# Reshaping a nanobody interface on a helix-turn-helix protein from Cytophagales

The target is a helix-turn-helix protein from Cytophagales, possibly one domain of a longer chain: MMAKRKTKSTKPILNRIKEVLEEQGKTQTWLAEKLDKDFVTVTRYVNNHRQPSLETLFEIGRVLRVNPKDLINY

The starting binder is a nanobody, with residues numbered sequentially along the chain: EVQLVESGGGLVQPGGSLRLSCVGSGRLSDFLKTGWYRQAPGQEPEFLARISFTGRIKYADSVKGRFTISRDLAKSTVYLQMDYLKPEDTAVYYCNADEGFDDKEAWGQGTQVTVSS

Co-folded model of the target and the binder:
Amino acid sequence: MMAKRKTKSTKPILNRIKEVLEEQGKTQTWLAEKLDKDFVTVTRYVNNHRQPSLETLFEIGRVLRVNPKDLINY
Amino acid sequence: EVQLVESGGGLVQPGGSLRLSCVGSGRLSDFLKTGWYRQAPGQEPEFLARISFTGRIKYADSVKGRFTISRDLAKSTVYLQMDYLKPEDTAVYYCNADEGFDDKEAWGQGTQVTVSS
Repeated sequence: MMAKRKTKSTKPILNRIKEVLEEQGKTQTWLAEKLDKDFVTVTRYVNNHRQPSLETLFEIGRVLRVNPKDLINY
Repeated sequence: EVQLVESGGGLVQPGGSLRLSCVGSGRLSDFLKTGWYRQAPGQEPEFLARISFTGRIKYADSVKGRFTISRDLAKSTVYLQMDYLKPEDTAVYYCNADEGFDDKEAWGQGTQVTVSS
């Protein structure tokens, strides 16, 4: 894994929700329904344009049956 | 296999209040969400309220402000406080638990609520 050049002009990629959804064949619509959240909000999480709260991250982990730690890009 | 048992239903006058309880055989925190639905004869089930294992709550617009969901995790119990009841609230009320990952749900057998003069 190659680190990207650090600049203030790009949003950091802090979560792996997109990758985990793709690995499991689940849609963003399905995830939004499971979380009781609107689609736009979940799309922002999946694309790293907004980060979920810790509570929501734990819910995402429960829904996807992964440890919440594995949803964090570190 | 999780079992859910509702109680607290009955006959109440319009404008009255009633508190429903749902006791689960397992820990409620093991589910993604637990909550309440109702079904009147000849109608589709209607979502009322849900609480996630992290404590996040969602209400249906039709009951917001009149119904309140809560839980006691130590007793493995979720509650529905229903205030300002109307005849149109007459239905069988069901407790539901959603496991999340596999889209599997557990349902109680229901408790009858009748709002009538």

Every structure and every change in binding described here was computed by a prediction model; nothing was measured in the lab.

1. The first round joined two mutations, F31W in CDR1 and R50K in CDR2. In the starting design, the first incumbent, the backbone of Phe31 hydrogen-bonded to target Arg62, while Arg50 formed a salt bridge with target Asp36. With both changes in place, the binder's predicted grip on the target was loosened, so the incumbent stayed. The contacts hardly explain this. Trp31 kept the backbone hydrogen bond, and Lys50 kept the salt bridge and also lay against Asp36. Because the mutations came together, neither can be blamed alone.

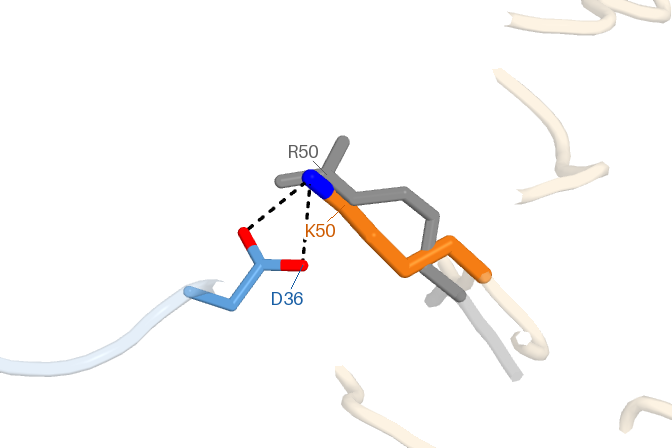
Close-up of R50K, made alongside F31W, with the old side chain in gray, the new one in orange and target residue Asp36 in blue. Throughout, dashed lines are the polar contacts of just the one model drawn; the description keeps to bonds found in a majority of the models.

2. Next came T54N, in CDR2. The incumbent's Thr54 sat against target Glu55 and Glu59 and hydrogen-bonded to Glu59. The binder bearing T54N was predicted to underperform the incumbent, which was kept. Asn54 retained only a marginal contact with Glu59. Nearby, Ser52 lost its hydrogen bond to Glu59 and Phe31 lost its backbone bond to Arg62, while Lys33 and Phe101 picked up new hydrogen bonds elsewhere. Asparagine is polar but lacks threonine's methyl group, which may be why it filled this spot less well.

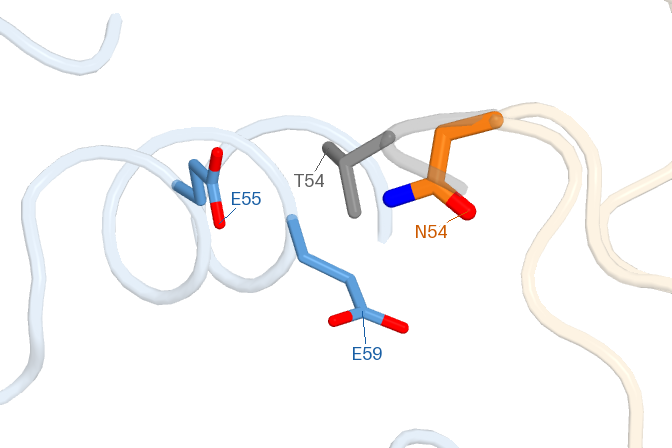
Close-up of T54N, with target residues Glu55 and Glu59.

3. This round paired K33R in CDR1 with F53K in CDR2. Lys33 hydrogen-bonded to the backbone of target Lys34 and formed a salt bridge with Asp36. Phe53 rested against target Phe58, Glu59 and Arg62. The predicted outcome of the pair was a large loss of binding to the target, and the incumbent stood. The model could not place the altered binder reliably, so there are no new contacts to read. One plausible factor is the swap of an aromatic side chain for a positive charge near Arg62, but the pair was never separated.

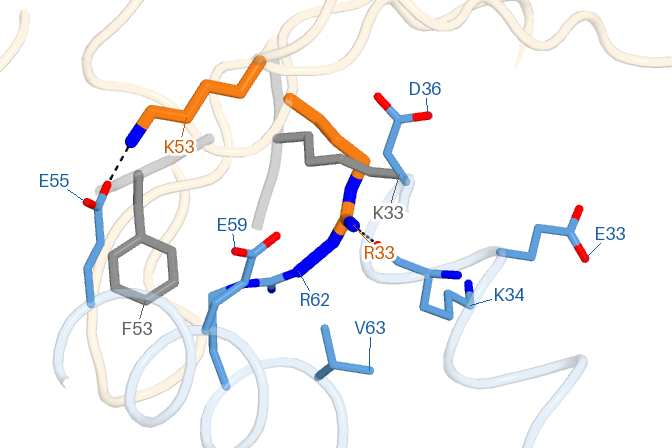
Close-up of K33R and F53K, with target residues Glu33, Lys34, Asp36, Glu55, Glu59, Arg62 and Val63.

4. G100Y put a large aromatic side chain in CDR3, where the incumbent had none. The backbone of Gly100 hydrogen-bonded to target Lys34. It would seem that G100Y leaves affinity for the target much lower, by prediction, and the mutation was dropped. No dependable arrangement emerged for the variant, so the fate of that hydrogen bond is unknown. Glycine is the smallest residue, and the likeliest reading is that the site has little room for a bulky side chain.

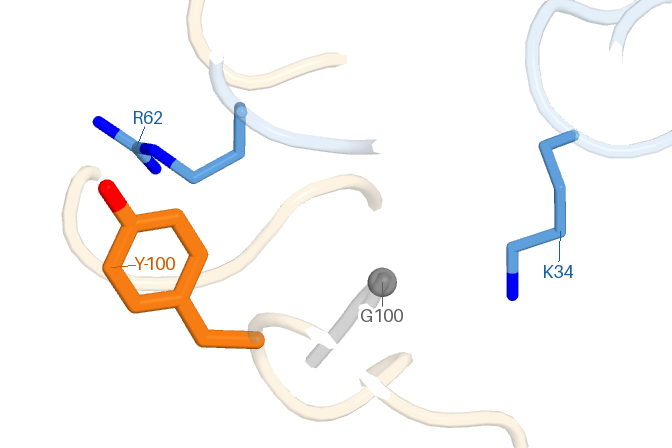
Close-up of G100Y, with the variant laid onto the earlier design's pose beside target residues Lys34 and Arg62.

5. L32F enlarged a hydrophobic side chain in CDR1. Leu32 nestled against target Lys34, Glu59, Arg62 and Val63. Predicted binding to the target under L32F was impaired, and the incumbent kept its leucine. Phe32 held all four of those contacts and added Leu35, yet the neighboring Phe31 lost its backbone hydrogen bond to Arg62. The larger ring may have disturbed the loop around it, so that extra contact at one position did not pay for what was lost beside it.

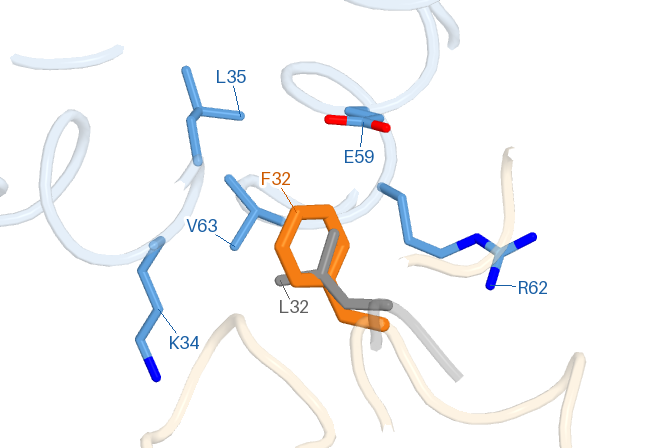
Close-up of L32F, with target residues Lys34, Leu35, Glu59, Arg62 and Val63.

6. Two adjacent CDR1 residues changed together in F31Y and L32S. Phe31 gave a backbone hydrogen bond to target Arg62, and Leu32 covered Lys34, Glu59, Arg62 and Val63. The binder's predicted grip was greatly loosened, and neither mutation was carried forward. The binding arrangement could not be resolved with any confidence. Serine is small and polar, so losing leucine's greasy surface is a reasonable suspect, although F31Y may have contributed.

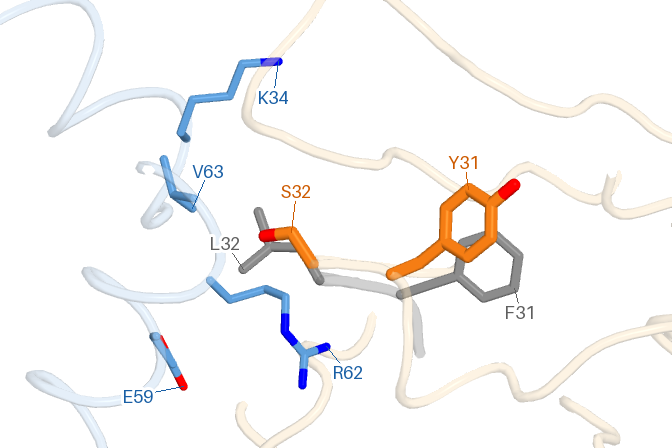
Close-up of F31Y and L32S, with target residues Lys34, Glu59, Arg62 and Val63.

7. R56H tested a long, charged CDR2 side chain. Arg56 hydrogen-bonded to the backbone of target Leu35 and formed a salt bridge with Glu59, while also lying against Lys37 despite their like charges. The binder bearing R56H was predicted to underperform the incumbent, and Arg56 remained. His56 made only faint contact with Lys37 and Glu59. Histidine is shorter and usually carries little positive charge, which probably left it unable to replace arginine's two polar links.

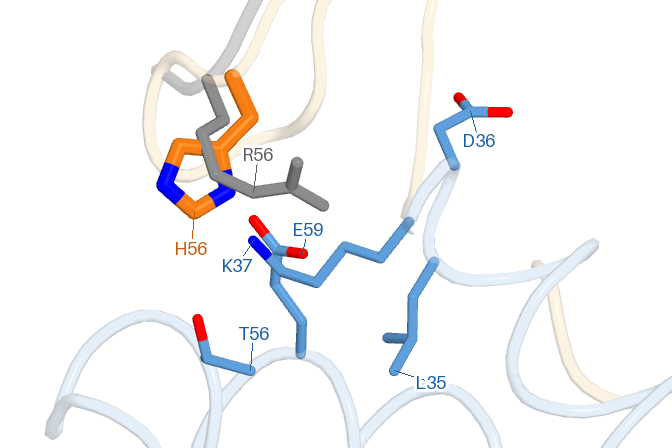
Close-up of R56H, with target residues Leu35, Asp36, Lys37, Thr56 and Glu59.

8. S52T in CDR2 was combined with E105K in CDR3. Ser52 hydrogen-bonded to target Glu59, whereas Glu105 had no steady contact with the target. The predicted outcome was a gain in binding to the target, so both mutations were carried forward in a new incumbent. Thr52 kept the hydrogen bond and also lay against Glu59, plausibly through its additional methyl group. Lys105 still touched nothing steadily. Elsewhere, contacts were both won and lost, including the salt bridge between Lys58 and Asp36, which disappeared. The threonine has the clearer contact story, but the credit cannot be divided.

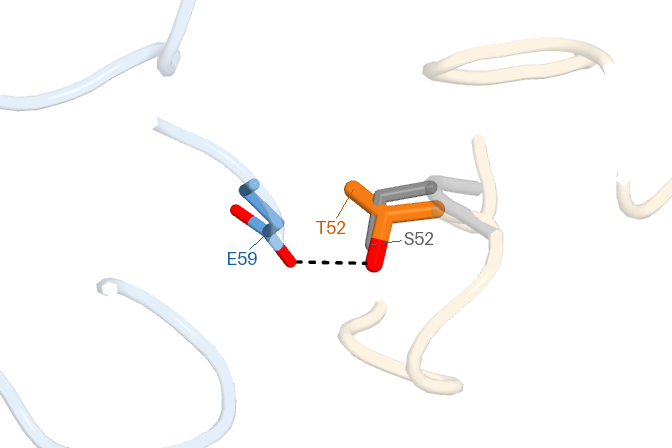
Close-up of S52T, made alongside E105K, with target residue Glu59.

9. F31L was made on the incumbent now carrying S52T and E105K. As before, the listed contact of Phe31 was a backbone hydrogen bond to target Arg62. It would seem that F31L leaves affinity for the target higher, by prediction, and Leu31 joined the incumbent. The new residue kept the same backbone bond. Around it, Leu32 regained contact with Lys34, and Asp103 exchanged its salt bridge with Lys34 for a hydrogen bond to Trp30. The side chain at 31 has no listed target contact of its own, so the benefit may be indirect, and its cause stays open.

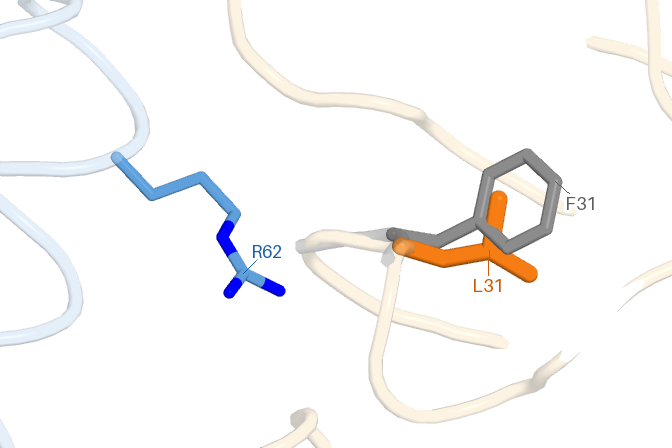
Close-up of F31L, with target residue Arg62.

10. T54H brought an aromatic, polar side chain to CDR2. Thr54 still lay against target Glu55 and Glu59, with a hydrogen bond to Glu59. Predicted binding to the target under T54H was severely impaired, and the incumbent was unchanged. The variant had no trustworthy pose, so its contacts cannot be described. Histidine is considerably bulkier than threonine, and a poor fit in a small space is a fair guess.

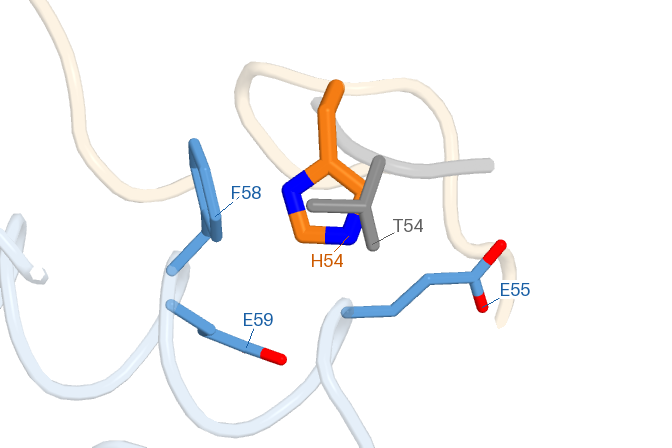
Close-up of T54H, with target residues Glu55, Phe58 and Glu59.

11. G100R returned to the CDR3 glycine, this time with a long, positively charged side chain. The backbone of Gly100 hydrogen-bonded to target Lys34. The binder's predicted grip on the target was greatly loosened, and Gly100 was retained. Arg100 lay against Arg62, placing two positive charges close together. Leu32 lost its contacts with Lys34 and Glu59, though Asp103 regained a salt bridge with Lys34. Repulsion between the arginines may have hurt, on top of the added bulk.

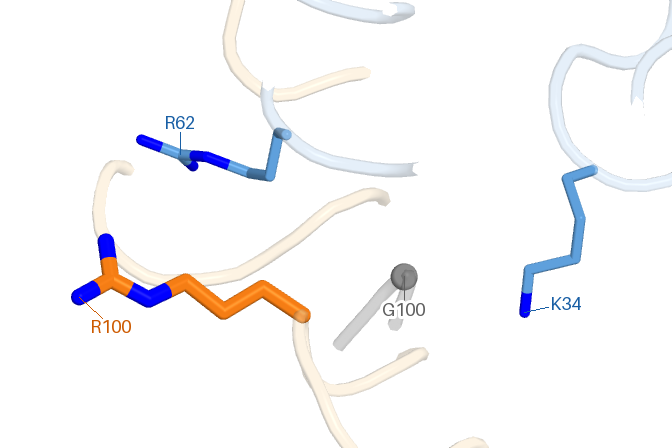
Close-up of G100R, with target residues Lys34 and Arg62.

12. T54K placed a positive charge near two target acids. The incumbent's Thr54 touched both of them, Glu55 and Glu59, and hydrogen-bonded to the latter. The binder bearing T54K was predicted to fall far short of the incumbent, so threonine stayed. No reliable pose was found to show where Lys54 would go. Opposite charge alone evidently did not secure a good prediction, and the longer side chain may simply not suit the space threonine occupies.

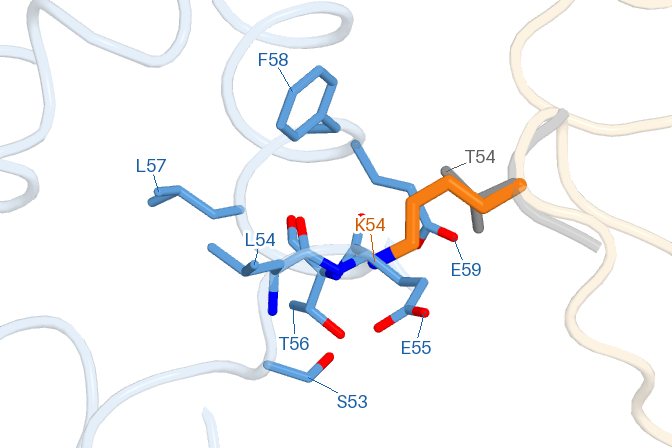
Close-up of T54K, with the variant laid onto the earlier design's pose beside target residues Ser53 to Glu59.

13. D98S removed a negative charge from CDR3. Asp98 formed a salt bridge with target Lys34. The predicted outcome of D98S was a large loss of binding to the target, and the incumbent kept its aspartate. Ser98 had no steady contact with the target. Asp103 formed a salt bridge with Lys34 but gave up its hydrogen bond to Trp30, and Leu32 moved off Lys34. The likely reason is the missing charge: serine can be polar, but it cannot pair with a lysine as an acid does.

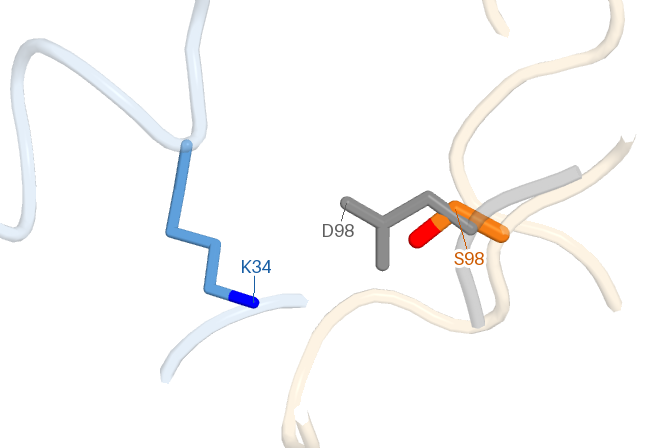
Close-up of D98S, with target residue Lys34.

14. S29H and L32V were made together in CDR1. The backbone of Ser29 hydrogen-bonded to target Arg62, while Leu32 lay against Lys34, Glu59 and Val63. It would seem that the pair leaves affinity for the target much lower, by prediction, and neither mutation was kept. His29 preserved the backbone bond. Val32 touched Arg62 and Val63 but no longer reached Lys34 or Glu59, which fits its shorter side chain. That makes L32V a plausible contributor, without clearing S29H.

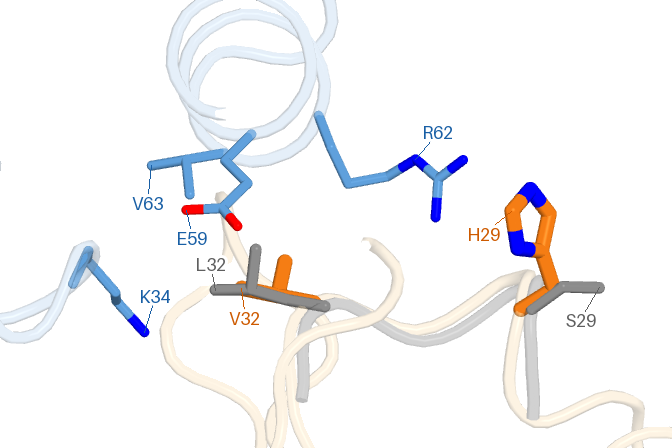
Close-up of S29H and L32V, with target residues Lys34, Glu59, Arg62 and Val63.

15. T54N was tried again, now on the incumbent with Leu31, Thr52 and Lys105. Thr54 had the same contacts with target Glu55 and Glu59 as in the earlier test. Predicted binding to the target was severely impaired, a larger drop than before, and Thr54 stayed. Asn54 made only slight contact with the two glutamates. Leu31 lost its backbone bond to Arg62, and Leu32 came away from Glu59. Asparagine's lack of a methyl group remains a reasonable explanation for the weaker local contact.

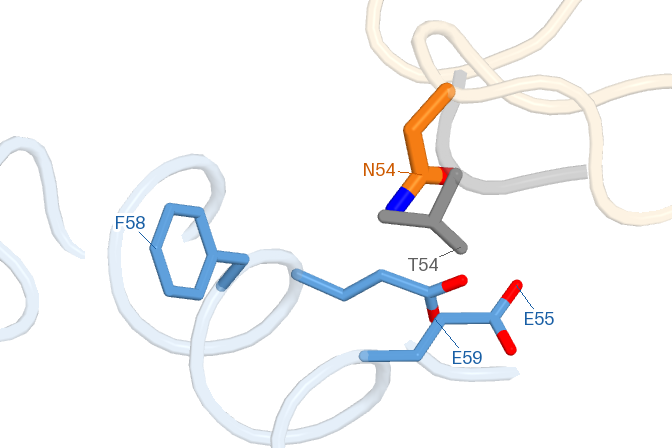
Close-up of T54N on the later design, with target residues Glu55, Phe58 and Glu59.

16. T54S and R56K made two conservative changes in CDR2. Thr54 lay against target Glu55 and Glu59 and hydrogen-bonded to Glu59. Arg56 hydrogen-bonded to the backbone of Leu35 and formed a salt bridge with Glu59, close to the like-charged Lys37. The binder's predicted grip was greatly loosened, and the incumbent held. The variant could not be positioned with confidence. Serine loses a methyl group and lysine loses arginine's broad charged end, so either change could matter; this round cannot say which did.

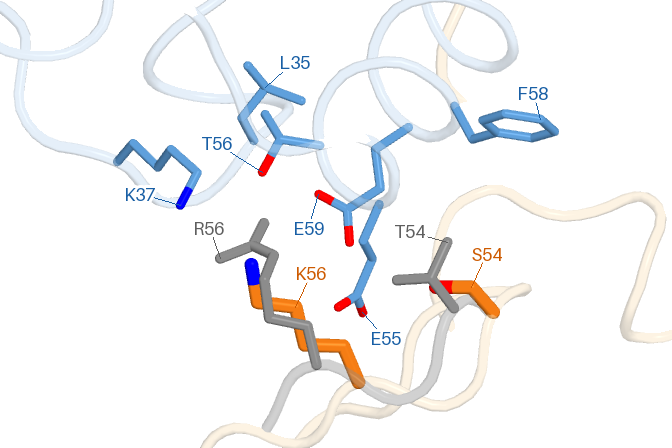
Close-up of T54S and R56K, with target residues Leu35, Lys37, Glu55, Thr56, Phe58 and Glu59.

17. R50Y replaced a charged CDR2 side chain with an aromatic one that can still hydrogen-bond. Arg50 lay against target Asp36 and formed a salt bridge with it. The binder bearing R50Y was predicted to outperform the incumbent, and Tyr50 was carried forward. Tyr50 lay against Asp36 and hydrogen-bonded to it. Lys58 regained its salt bridge with the same aspartate, while Lys33 lost its contacts with Asp36 and the Lys34 backbone. Tyrosine may suit the site by combining ring contact with a polar link, leaving Lys58 to supply the charge.

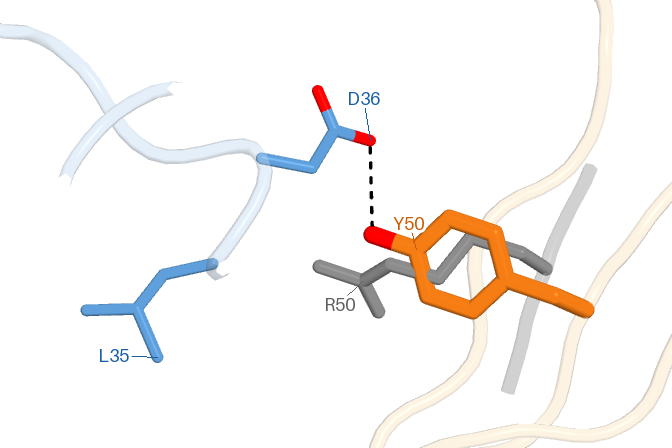
Close-up of R50Y, with target residues Leu35 and Asp36.

The best design overall is the last incumbent, which carries F31L, R50Y, S52T and E105K: EVQLVESGGGLVQPGGSLRLSCVGSGRLSDLLKTGWYRQAPGQEPEFLAYITFTGRIKYADSVKGRFTISRDLAKSTVYLQMDYLKPEDTAVYYCNADEGFDDKKAWGQGTQVTVSS

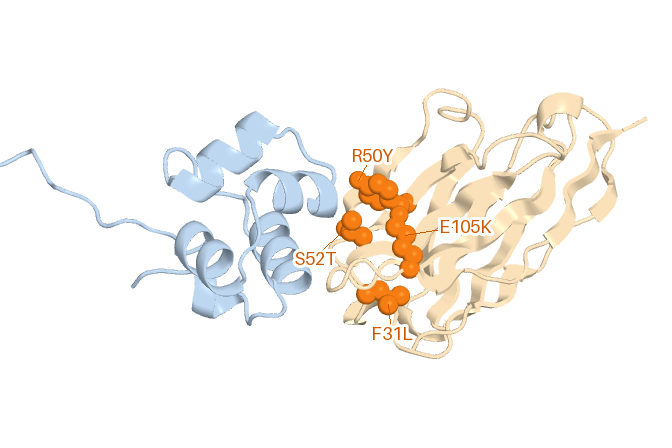
The whole final complex, with the target in pale blue, the binder in pale orange, and the side chains that differ from the start as orange spheres.

Its predicted binding is far better than that of the starting design.

Taken together, the predictions favor a binder that matches a mixed surface of charged and hydrophobic residues on this target. Around target Glu55 and Glu59, they favor a compact threonine at binder position 54: asparagine, histidine and lysine all fared worse there, and serine did so in company with R56K. Threonine at 52 also looks suitable, though it arrived with E105K. Arginine at 56 is favored for its links to Glu59 and the Leu35 backbone. Histidine was a poorer substitute, and the case against lysine is less certain because it was tested only alongside T54S.

Beside target Val63 and Arg62, position 32 appears to want leucine. Phenylalanine was worse by itself, while serine and valine failed in pairs. At 31, leucine was favored over phenylalanine, for reasons the contacts do not settle. Phe53 offers an aromatic surface to Phe58, but its one replacement came with K33R, so its importance is only suggested.

For target Lys34, an acid at 98 is strongly favored, and glycine at 100 should be left without a side chain, since both tyrosine and arginine were predicted to be much worse. For Asp36, tyrosine at 50 working with lysine at 58 is the favored arrangement, although position 58 itself was never varied. The main things to avoid are bulk at 54 or 100, a new positive charge beside Arg62, and the loss of the acid facing Lys34.